Scientist: The target is a DUF3768 domain-containing protein from Hyphomicrobiales: MVLSQSSDHQRKIAILNDAFRSTFLCGSVCVTAGVHLLGNGFVKAALLAVRDFDRFEDANDPYDEHDFGSLVVLERKLFWKIDYYDPSMTHGSEDPANGEITRRVLTVMLAEEY

The starting nanobody, numbered sequentially rather than by an antibody scheme, is: QVQLQESGGGLVQPGGSLRLSCAASGSTISGRNVGWYRQAPGKQREPVAISLRDGSTIYAEPVKGRFTISRDNAQNKVYLQMNSLKPEDTAVYYCWLRLGHIGDQSWGQGTQVTVSS

The two are predicted to dock like this:
């Protein structure tokens, strides 16, 4: 049984998210305080692992948007998440499938910070 | 409206101690991540210590063993005990509180810590 059904709109969002996550282009990438505190080597390892992430499953990606993931880097559990903002960065995007009106922010955080 | 007010900064000699305090109003710190950042002259603001809502703490490597973060959820306060201070600890220290989703956070005005002989 399918827990969710993909749509063309959700598929467009996933394509944009995958392109951003795997390249770090056309959006902003940041790390939380906890990730930063573990040092520059950890930050680099975490960002590389997020770029290579491909383990989307129904339990962690029920809408098939590819906007969230969980992984382990150097024995620390992390989450990453893409959020969608309007161009002024004050409200959520009116349509995340439209890159012209959407500013994407990818954040990497420790599971304990969630 | 959330407000954070730091106190306890000042001038101290190397090897000395200071205790920073942060009083929060407009929101409870209970159940939230709180912490301290600092910004040295010419550098970006960076985290120093955080106290997570699950009770665990994380410290920047240069301050481990010298600084201790603590909180008093009942009085809505966060503290940073700074021992064995070094000149490189000179910075403006900011209290920080996470309010909800990523990016939804509040900052204090900052308190100056100067470590100089």
């Amino acid at each position: 049984m399918v827990l969710s059904q993909s749509s063309d709109h959700q598929r467009k969002i996933a394509i944009l998210n995958d392109a951003f996550r795997s390249t770090f282009l056309c959006g902003s990438v940041c790390v939380t305080a906890g990730v930063h505190l573990l040092g520059n080597g950890f930050v680099k390892a975490a960002l590389l692992a997020v770029r290579d992430f491909d383990r989307f499953e129904d339990a962690n990606d029920p809408y098939d948007e590819h906007d969230f993931g969980s992984l382990v880097v150097l024995e620390r559990k992390l989450f990453w998440k893409i959020d969608y903002y309007d161009p002024s960065m004050t409200h959520g995007s009116e349509d995340p499938a439209n890159g012209e009106i959407t500013r994407r922010v990818l954040t990497v955080m420790l599971a304990e910070e969630y | 409206q959330v407000q954070l007010q730091e106190s306890g900064g000042g001038l101290v000699q190397p090897g000395g101690s200071l205790r920073l305090s942060c009083a929060a109003s407009g929101s409870t710190i209970s159940g939230r991540n709180v912490g301290w950042y600092r910004q040295a002259p010419g550098k970006q603001r960076e985290p120093v210590a955080i106290s997570l809502r699950d009770g665990s703490t994380i410290y920047a490597e240069p301050v481990k063993g010298r600084f201790t973060i603590s909180r008093d959820n009942a009085q809505n306060k966060v503290y940073l005990q700074m021992n064995s201070l070094k000149p490189e600890d000179t910075a403006v220290y900011y209290c920080w509180l996470r309010l909800g989703h990523i990016g939804d956070q509040s900052w204090g005005q900052g308190t100056q810590v100067t470590v100089s002989s």

Colleague: Every structure and binding outcome here is predicted, and none is measured.

Scientist: Is L52F/I102F in the binder favourable or unfavourable for binding?

Colleague: Strongly unfavourable, by prediction. In the starting binder, CDR2's Leu52 rests against target Glu112 and Glu113, and CDR3's Ile102 against target Thr107 and Met109. The candidate has no reliable pose. The larger rings may not fit, but neither swap can be blamed alone.

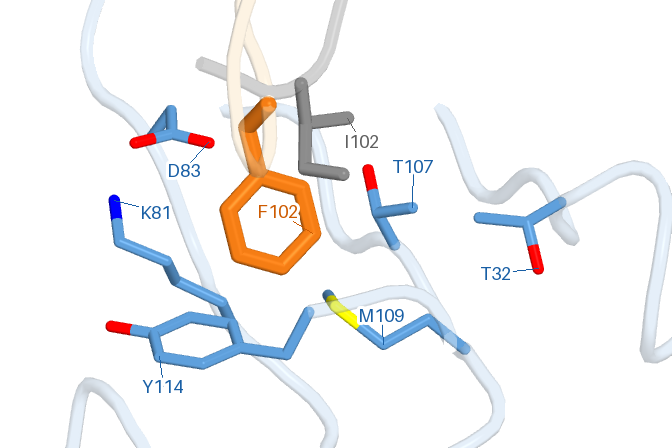
I102F overlaid on the earlier pose, with the old side chain gray, the new one orange and target residues, including Thr107 and Met109, blue. These views use one predicted model apiece and draw its polar contacts as dashes; the discussion ignores those that don't recur across predictions.

Scientist: Does I58L/H101L/I102P/G103F improve or worsen binding?

Colleague: It improves predicted binding, making this the current lead. In CDR3, His101 and Gly103 lack steady partners, whereas Leu101 meets target Lys81 and Met109, and Phe103 meets target Met89 and Val105. Pro102 trades isoleucine's contacts for target Tyr85 and Val105. Leu58 in CDR2 keeps target Leu37, and binder Trp96 gains target Ala33. Broader nonpolar coverage probably explains the joint gain.

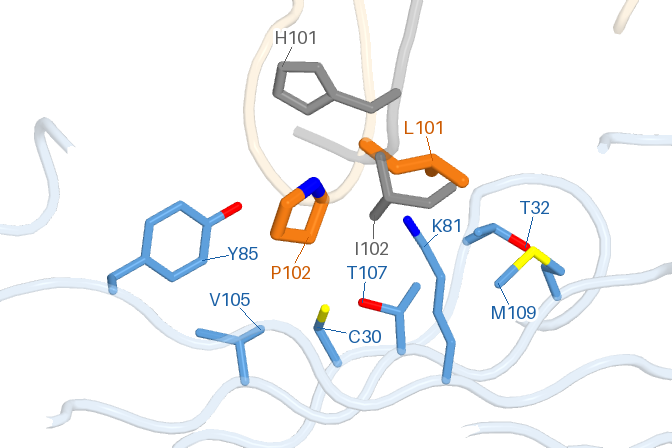
I102P and H101L near target Lys81, Tyr85, Val105 and Met109.

Scientist: What happens to affinity when I50H/Y59W/L101Y is introduced?

Colleague: Predicted affinity falls sharply. In the current lead, CDR2's Ile50 covers target Ala33 and Leu37, Tyr59 only grazes that leucine, and Leu101 touches target Lys81 and Met109. The candidate cannot be placed confidently. Polar histidine may suit the nonpolar helix face poorly, though either other swap could contribute.

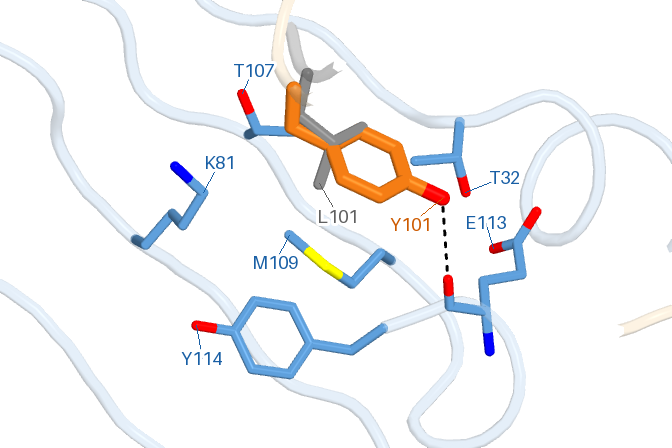
L101Y beside target Lys81 and Met109.

Scientist: True or false: compared with the current lead, L52Y/Y59H/R98T/F103W changes binding very little.

Colleague: False; modelled binding deteriorates greatly. Tyr52 and His59 keep their predecessors' partners, while Thr98 in CDR3 loses a faint touch on target Thr32. Trp103 leaves target Met89 and Val105 for Tyr85, which binder Pro102 loses. Binder Leu101 also loses target Met109, and CDR1's Asn33 its hydrogen bond to target Glu113's backbone, suggesting a disturbance that spreads beyond the swaps.

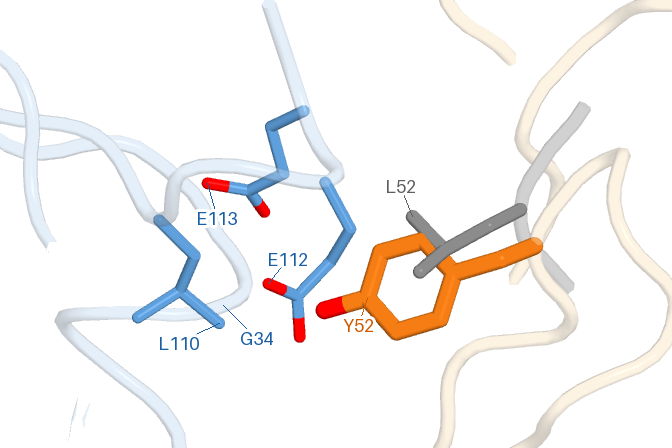
L52Y beside target Glu112 and Glu113.

Scientist: Is I50S/P102R an upgrade?

Colleague: No, a large predicted downgrade. Small, polar Ser50 hardly reaches target Ala33 and Leu37, and the pose shifts. Arg102 keeps target Tyr85 and hydrogen-bonds to the backbone of Met89, while framework Tyr37 bonds to target His36. However, binder Leu101 loses target Met109, and Phe103 loses both its partners. The new bonds apparently cannot repay the lost packing.

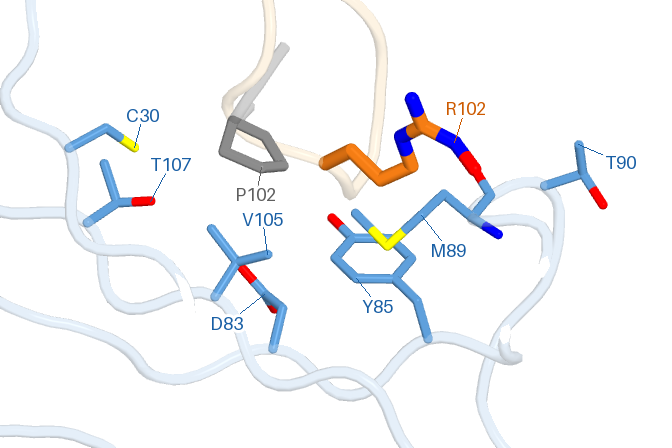
P102R near target Tyr85, Met89 and Val105.

Scientist: What does R32N/L58V/R98W/Q105E do to binding?

Colleague: It is predicted to weaken binding greatly, with no dependable pose. In the current lead, Arg32 in CDR1 and Gln105 in CDR3 have no steady partners, Arg98 skims target Thr32, and Leu58 lies against target Leu37. Shorter valine might lose reach, and the binder becomes more negative, but the contacts don't identify a cause.

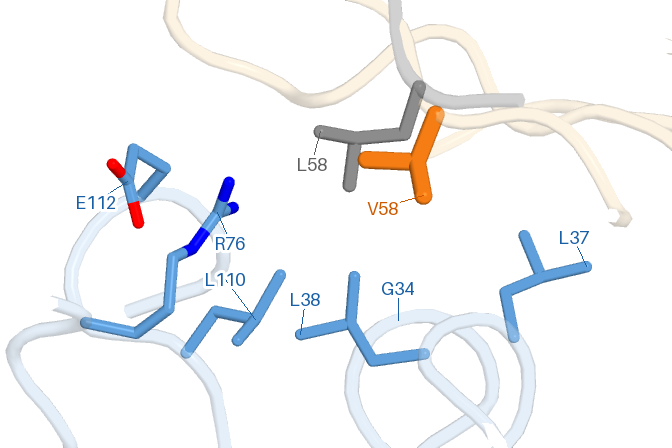
L58V near target Gly34, Leu37 and Leu38.

Scientist: Would you call I50Y/R53H favourable or unfavourable?

Colleague: Very unfavourable in the prediction. Binder Arg53, in CDR2, only brushes target Tyr114, whereas Ile50 sits directly on target Ala33 and Leu37. No trustworthy pose emerges after the swaps. Tyrosine may be too bulky for that helix face, though its effect isn't isolated.

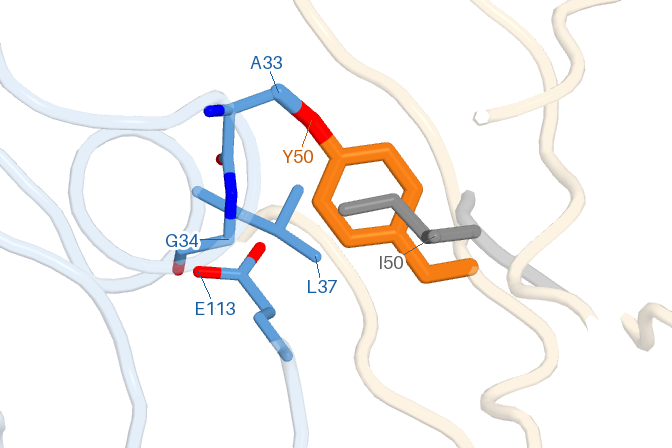
I50Y beside target Ala33 and Leu37.

Scientist: Can you tell me whether N33I/D54G/L101H/F103L improves or worsens binding?

Colleague: Neither; the prediction looks neutral, so the current lead stays. Ile33 replaces the hydrogen bond to target Glu113 with packing, and CDR2 position 54 remains unengaged. His101 exchanges leucine's packing for hydrogen bonds to target Asp83 and Tyr85, while Leu103 moves to target Cys30. Binder Ile50 loses target Ala33, and Pro102 both its partners. Gains and losses seem to cancel.

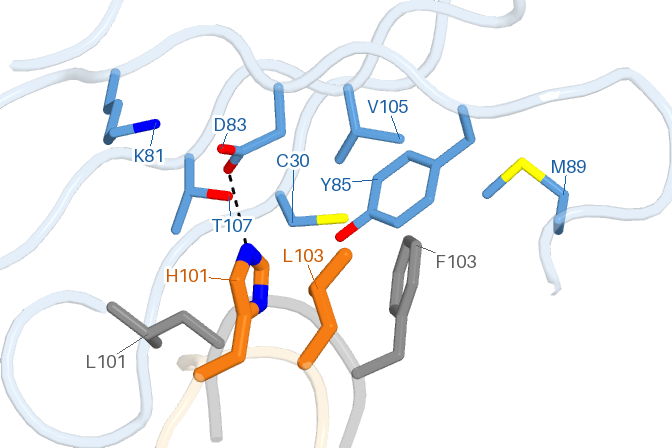
L101H and F103L near target Cys30, Asp83 and Tyr85.

Scientist: How does affinity respond to N33G/R53Y/L101F?

Colleague: Computed affinity rises, and this candidate becomes the current lead. Tyr53 lies against target Glu112 and Glu113, where arginine only skims Tyr114. Phe101 leaves target Lys81, keeps Met109 and adds Thr32, Glu113 and Tyr114. Binder Leu58 gains target Gly34. The broad rings plausibly outweigh the costs: Gly33 forfeits asparagine's hydrogen bond, Trp96 slips off target Ala33, and binder Asp54 now touches the similarly charged target Glu112.

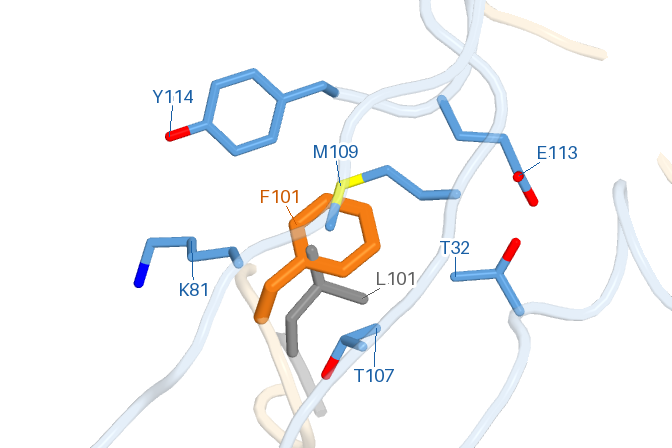
L101F among target Thr32, Met109, Glu113 and Tyr114.

Scientist: True or false: G33V/Y59S makes very little difference to binding.

Colleague: False; predicted binding improves, and both swaps join the current lead. Val33 supplies a side chain that glycine lacks and meets target Glu113. Ser59, like tyrosine, merely grazes target Leu37. Binder Tyr53 now also rests on target Tyr114 and hydrogen-bonds to its backbone. Valine may fill a small gap, but the credit belongs to the pair.

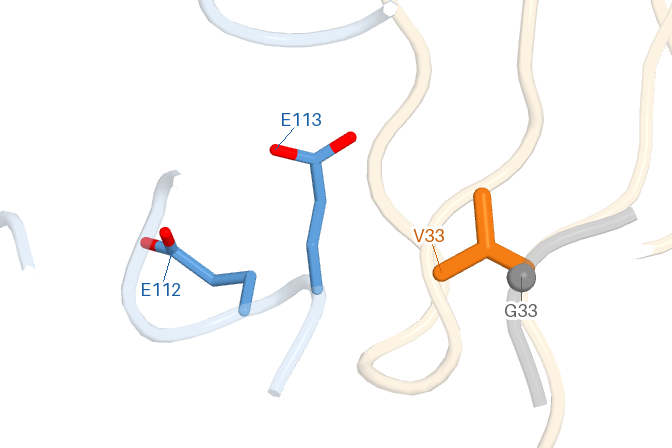
G33V beside target Glu112 and Glu113.

Scientist: Does L52Y/Y53P/S59Q/F101Y count as an upgrade?

Colleague: No, it is modelled as a steep downgrade. Tyr52 adds a hydrogen bond to target Glu113, and Gln59 stays peripheral. Tyr101 bonds to target Asp83 but leaves Thr32, Glu113 and Tyr114. Pro53 loses all of tyrosine's contacts, including bonds to the backbones of target Ala111 and Tyr114, and binder Val33 disengages. A looser hold on the target's C-terminal end is the likely cost.

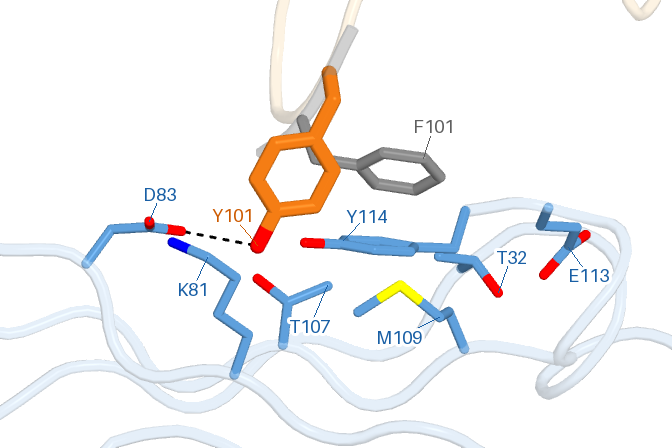
F101Y near target Lys81, Asp83 and Met109.

Scientist: What effect does L52E/S59K/W96Y have on binding?

Colleague: It weakens expected binding severely. In the current lead, Leu52 touches target Glu112, Ser59 is marginal, and CDR3's Trp96 is back on target Ala33. The candidate has no convincing pose. Glutamate beside target Glu112 could be repelled, and a smaller ring at binder position 96 could cover less surface.

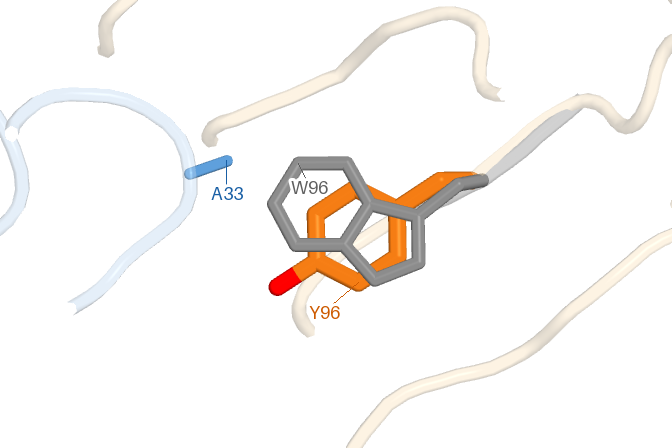
W96Y overlaid on the earlier pose, beside target Ala33.

Scientist: Is I50E/Y53E/F101W/F103D favourable or unfavourable?

Colleague: Highly unfavourable, as computed. Acids replace three packing side chains: Ile50 on the target's Ala33 helix, Tyr53 on its glutamates, and Phe103 on its Cys30, Met89 and Val105. The ring at binder position 101 also grows. Charge burial and repulsion are plausible penalties, but the new contacts are too uncertain to read.

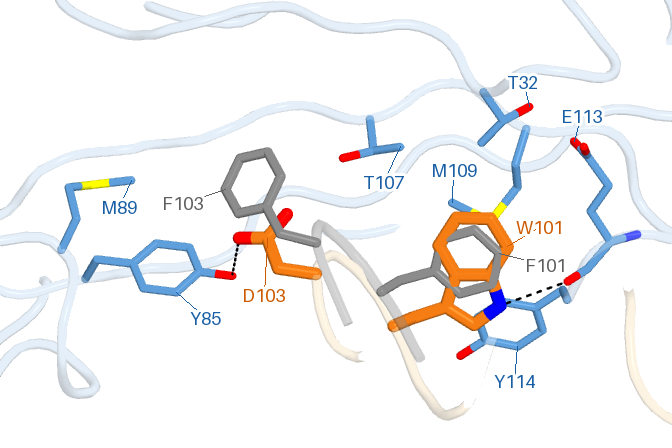
F101W and F103D near target Tyr85, Met89 and Met109.

Scientist: Would Y53F/S59K/F101V/F103W improve or worsen binding to the target?

Colleague: It worsens predicted binding greatly, and the pose is unresolved. Phe53 lacks the hydroxyl that probably bonds to the target backbone, while Val101 offers less surface to target Thr32, Met109, Glu113 and Tyr114. Trp103 enlarges an already engaged ring, and Lys59 adds charge at the periphery. Their separate effects are unknown.

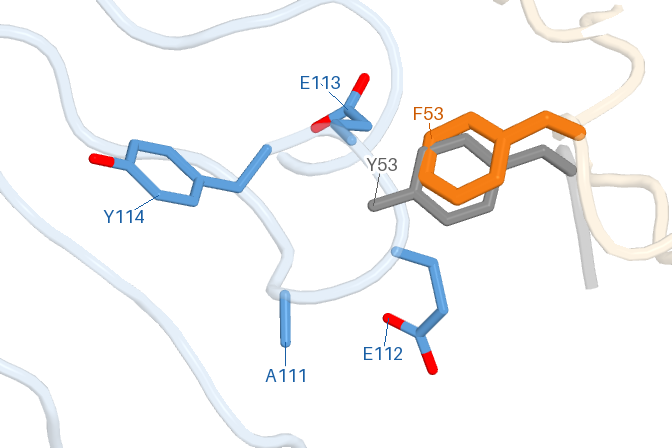
Y53F beside target Ala111, Glu112, Glu113 and Tyr114.

Scientist: What happens to affinity with P102F/F103W?

Colleague: Modelled affinity drops steeply. The current lead's Pro102 nestles against target Asp83, Tyr85 and Val105, and its Phe103 against target Cys30, Met89 and Val105. The candidate finds no reliable placement. Two larger neighbours may crowd this patch, and removing proline may loosen the loop.

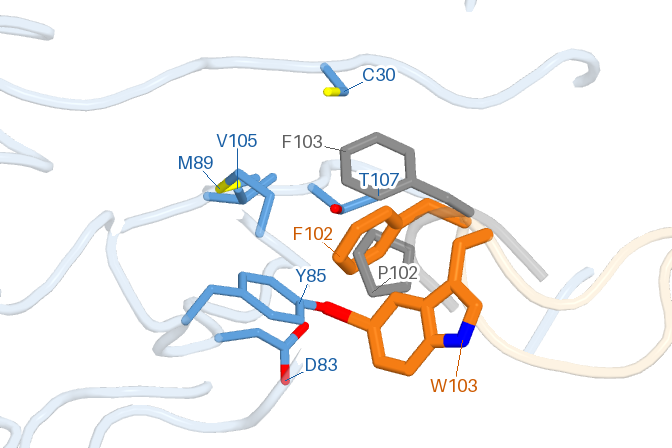
P102F and F103W near target Tyr85, Met89 and Val105.

Scientist: True or false: I50V/Y53H/D54P/P102L leaves binding about the same.

Colleague: False; computed binding deteriorates badly. Val50 keeps target Leu37 but loses Ala33, and His53 retains only a glancing contact with target Glu112. Leu102 loses target Asp83, while binder Phe101 and Phe103 shed some packing. Pro54 removes the like-charge pairing, and binder Ser56 and Arg98 gain hydrogen bonds, but that apparently falls short of compensating.

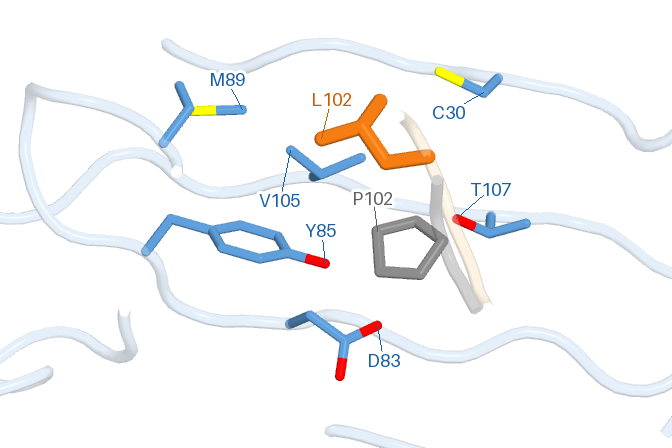
P102L near target Asp83, Tyr85 and Val105.

Scientist: Is Y53F/D54N/L58W/F101M an upgrade?

Colleague: No, a major downgrade is predicted. Asn54 would neutralize the charge beside target Glu112, but the binder also loses Tyr53's hydroxyl and Phe101's ring at the target's C-terminal end. Bulky tryptophan replaces Leu58, which fits against target Gly34, Leu37 and Leu38. Without a credible pose, the cause stays open.

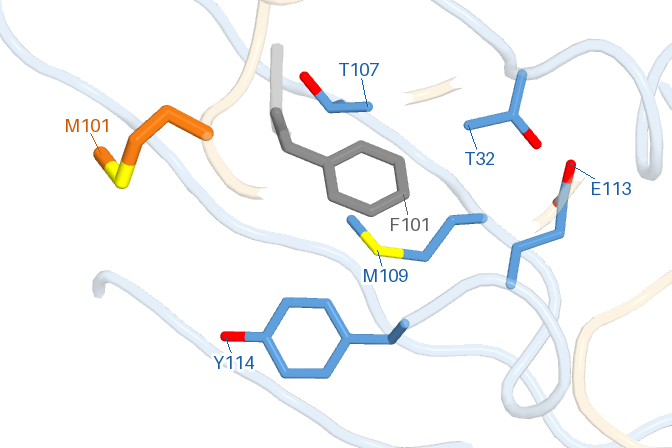
F101M overlaid on the earlier pose, near target Thr32, Met109 and Tyr114.

Scientist: What does L52F/R98F do to binding?

Colleague: It weakens predicted binding considerably. Binder Leu52 rests on target Glu112 and Arg98 scarcely reaches target Thr32, while the phenylalanines' contacts cannot be trusted. Every candidate with a ring at 52 fares poorly, but so does every one replacing Arg98, so either could matter.

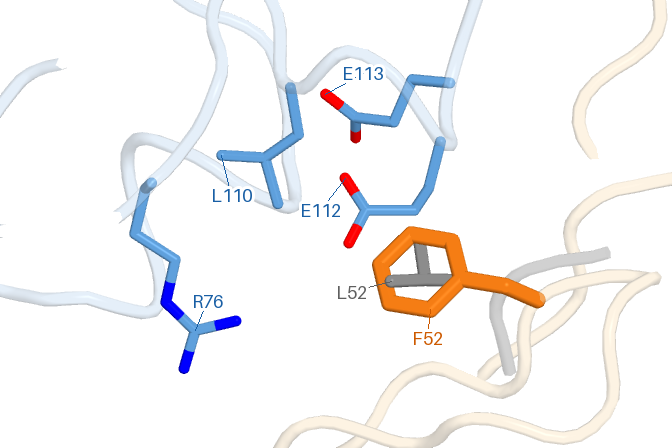
L52F near target Leu110, Glu112 and Glu113.

Scientist: Which design comes out best overall?

Colleague: The one completed by G33V/Y59S, which has a confident modelled interface and is predicted to bind far better than the start. Altogether it carries N33V/R53Y/I58L/Y59S/H101F/I102P/G103F: QVQLQESGGGLVQPGGSLRLSCAASGSTISGRVVGWYRQAPGKQREPVAISLYDGSTLSAEPVKGRFTISRDNAQNKVYLQMNSLKPEDTAVYYCWLRLGFPFDQSWGQGTQVTVSS

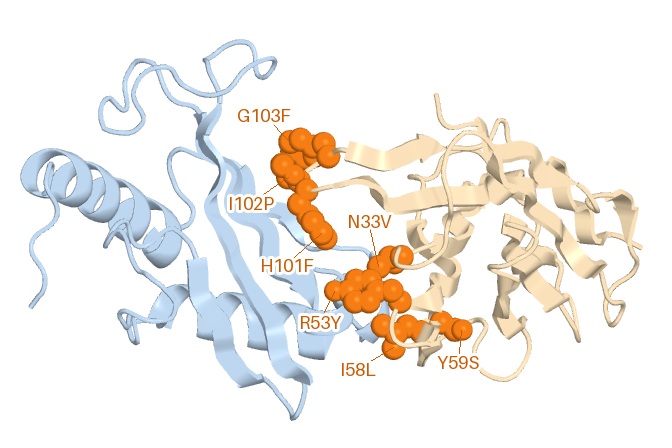
The final complex, with the target pale blue, the binder pale orange and side chains that differ from the start as orange spheres.

Scientist: So what does this target want from a binder?

Colleague: The predictions favor well-sized packing in three areas. The target helix bearing Ala33 and Leu37 takes aliphatic Ile50 and Leu58, supported by binder Tyr37, Pro47 and Trp96. The target's C-terminal end takes compact Val33 and Leu52, an aromatic Phe101, and Tyr53, which both packs and hydrogen-bonds to the backbone. The patch around target Tyr85, Met89 and Val105 takes rigid Pro102 followed by Phe103.

They disfavor candidates with polar, smaller or bulkier residues at binder position 50, rings at 52, tryptophan at 103, new acids at packing positions, or replacements for Tyr53, Arg98, Phe101 or Pro102. Extra hydrogen bonds are no assurance of a gain when packing is lost. Because every candidate combines swaps, these preferences are inferred from groups rather than established for single residues.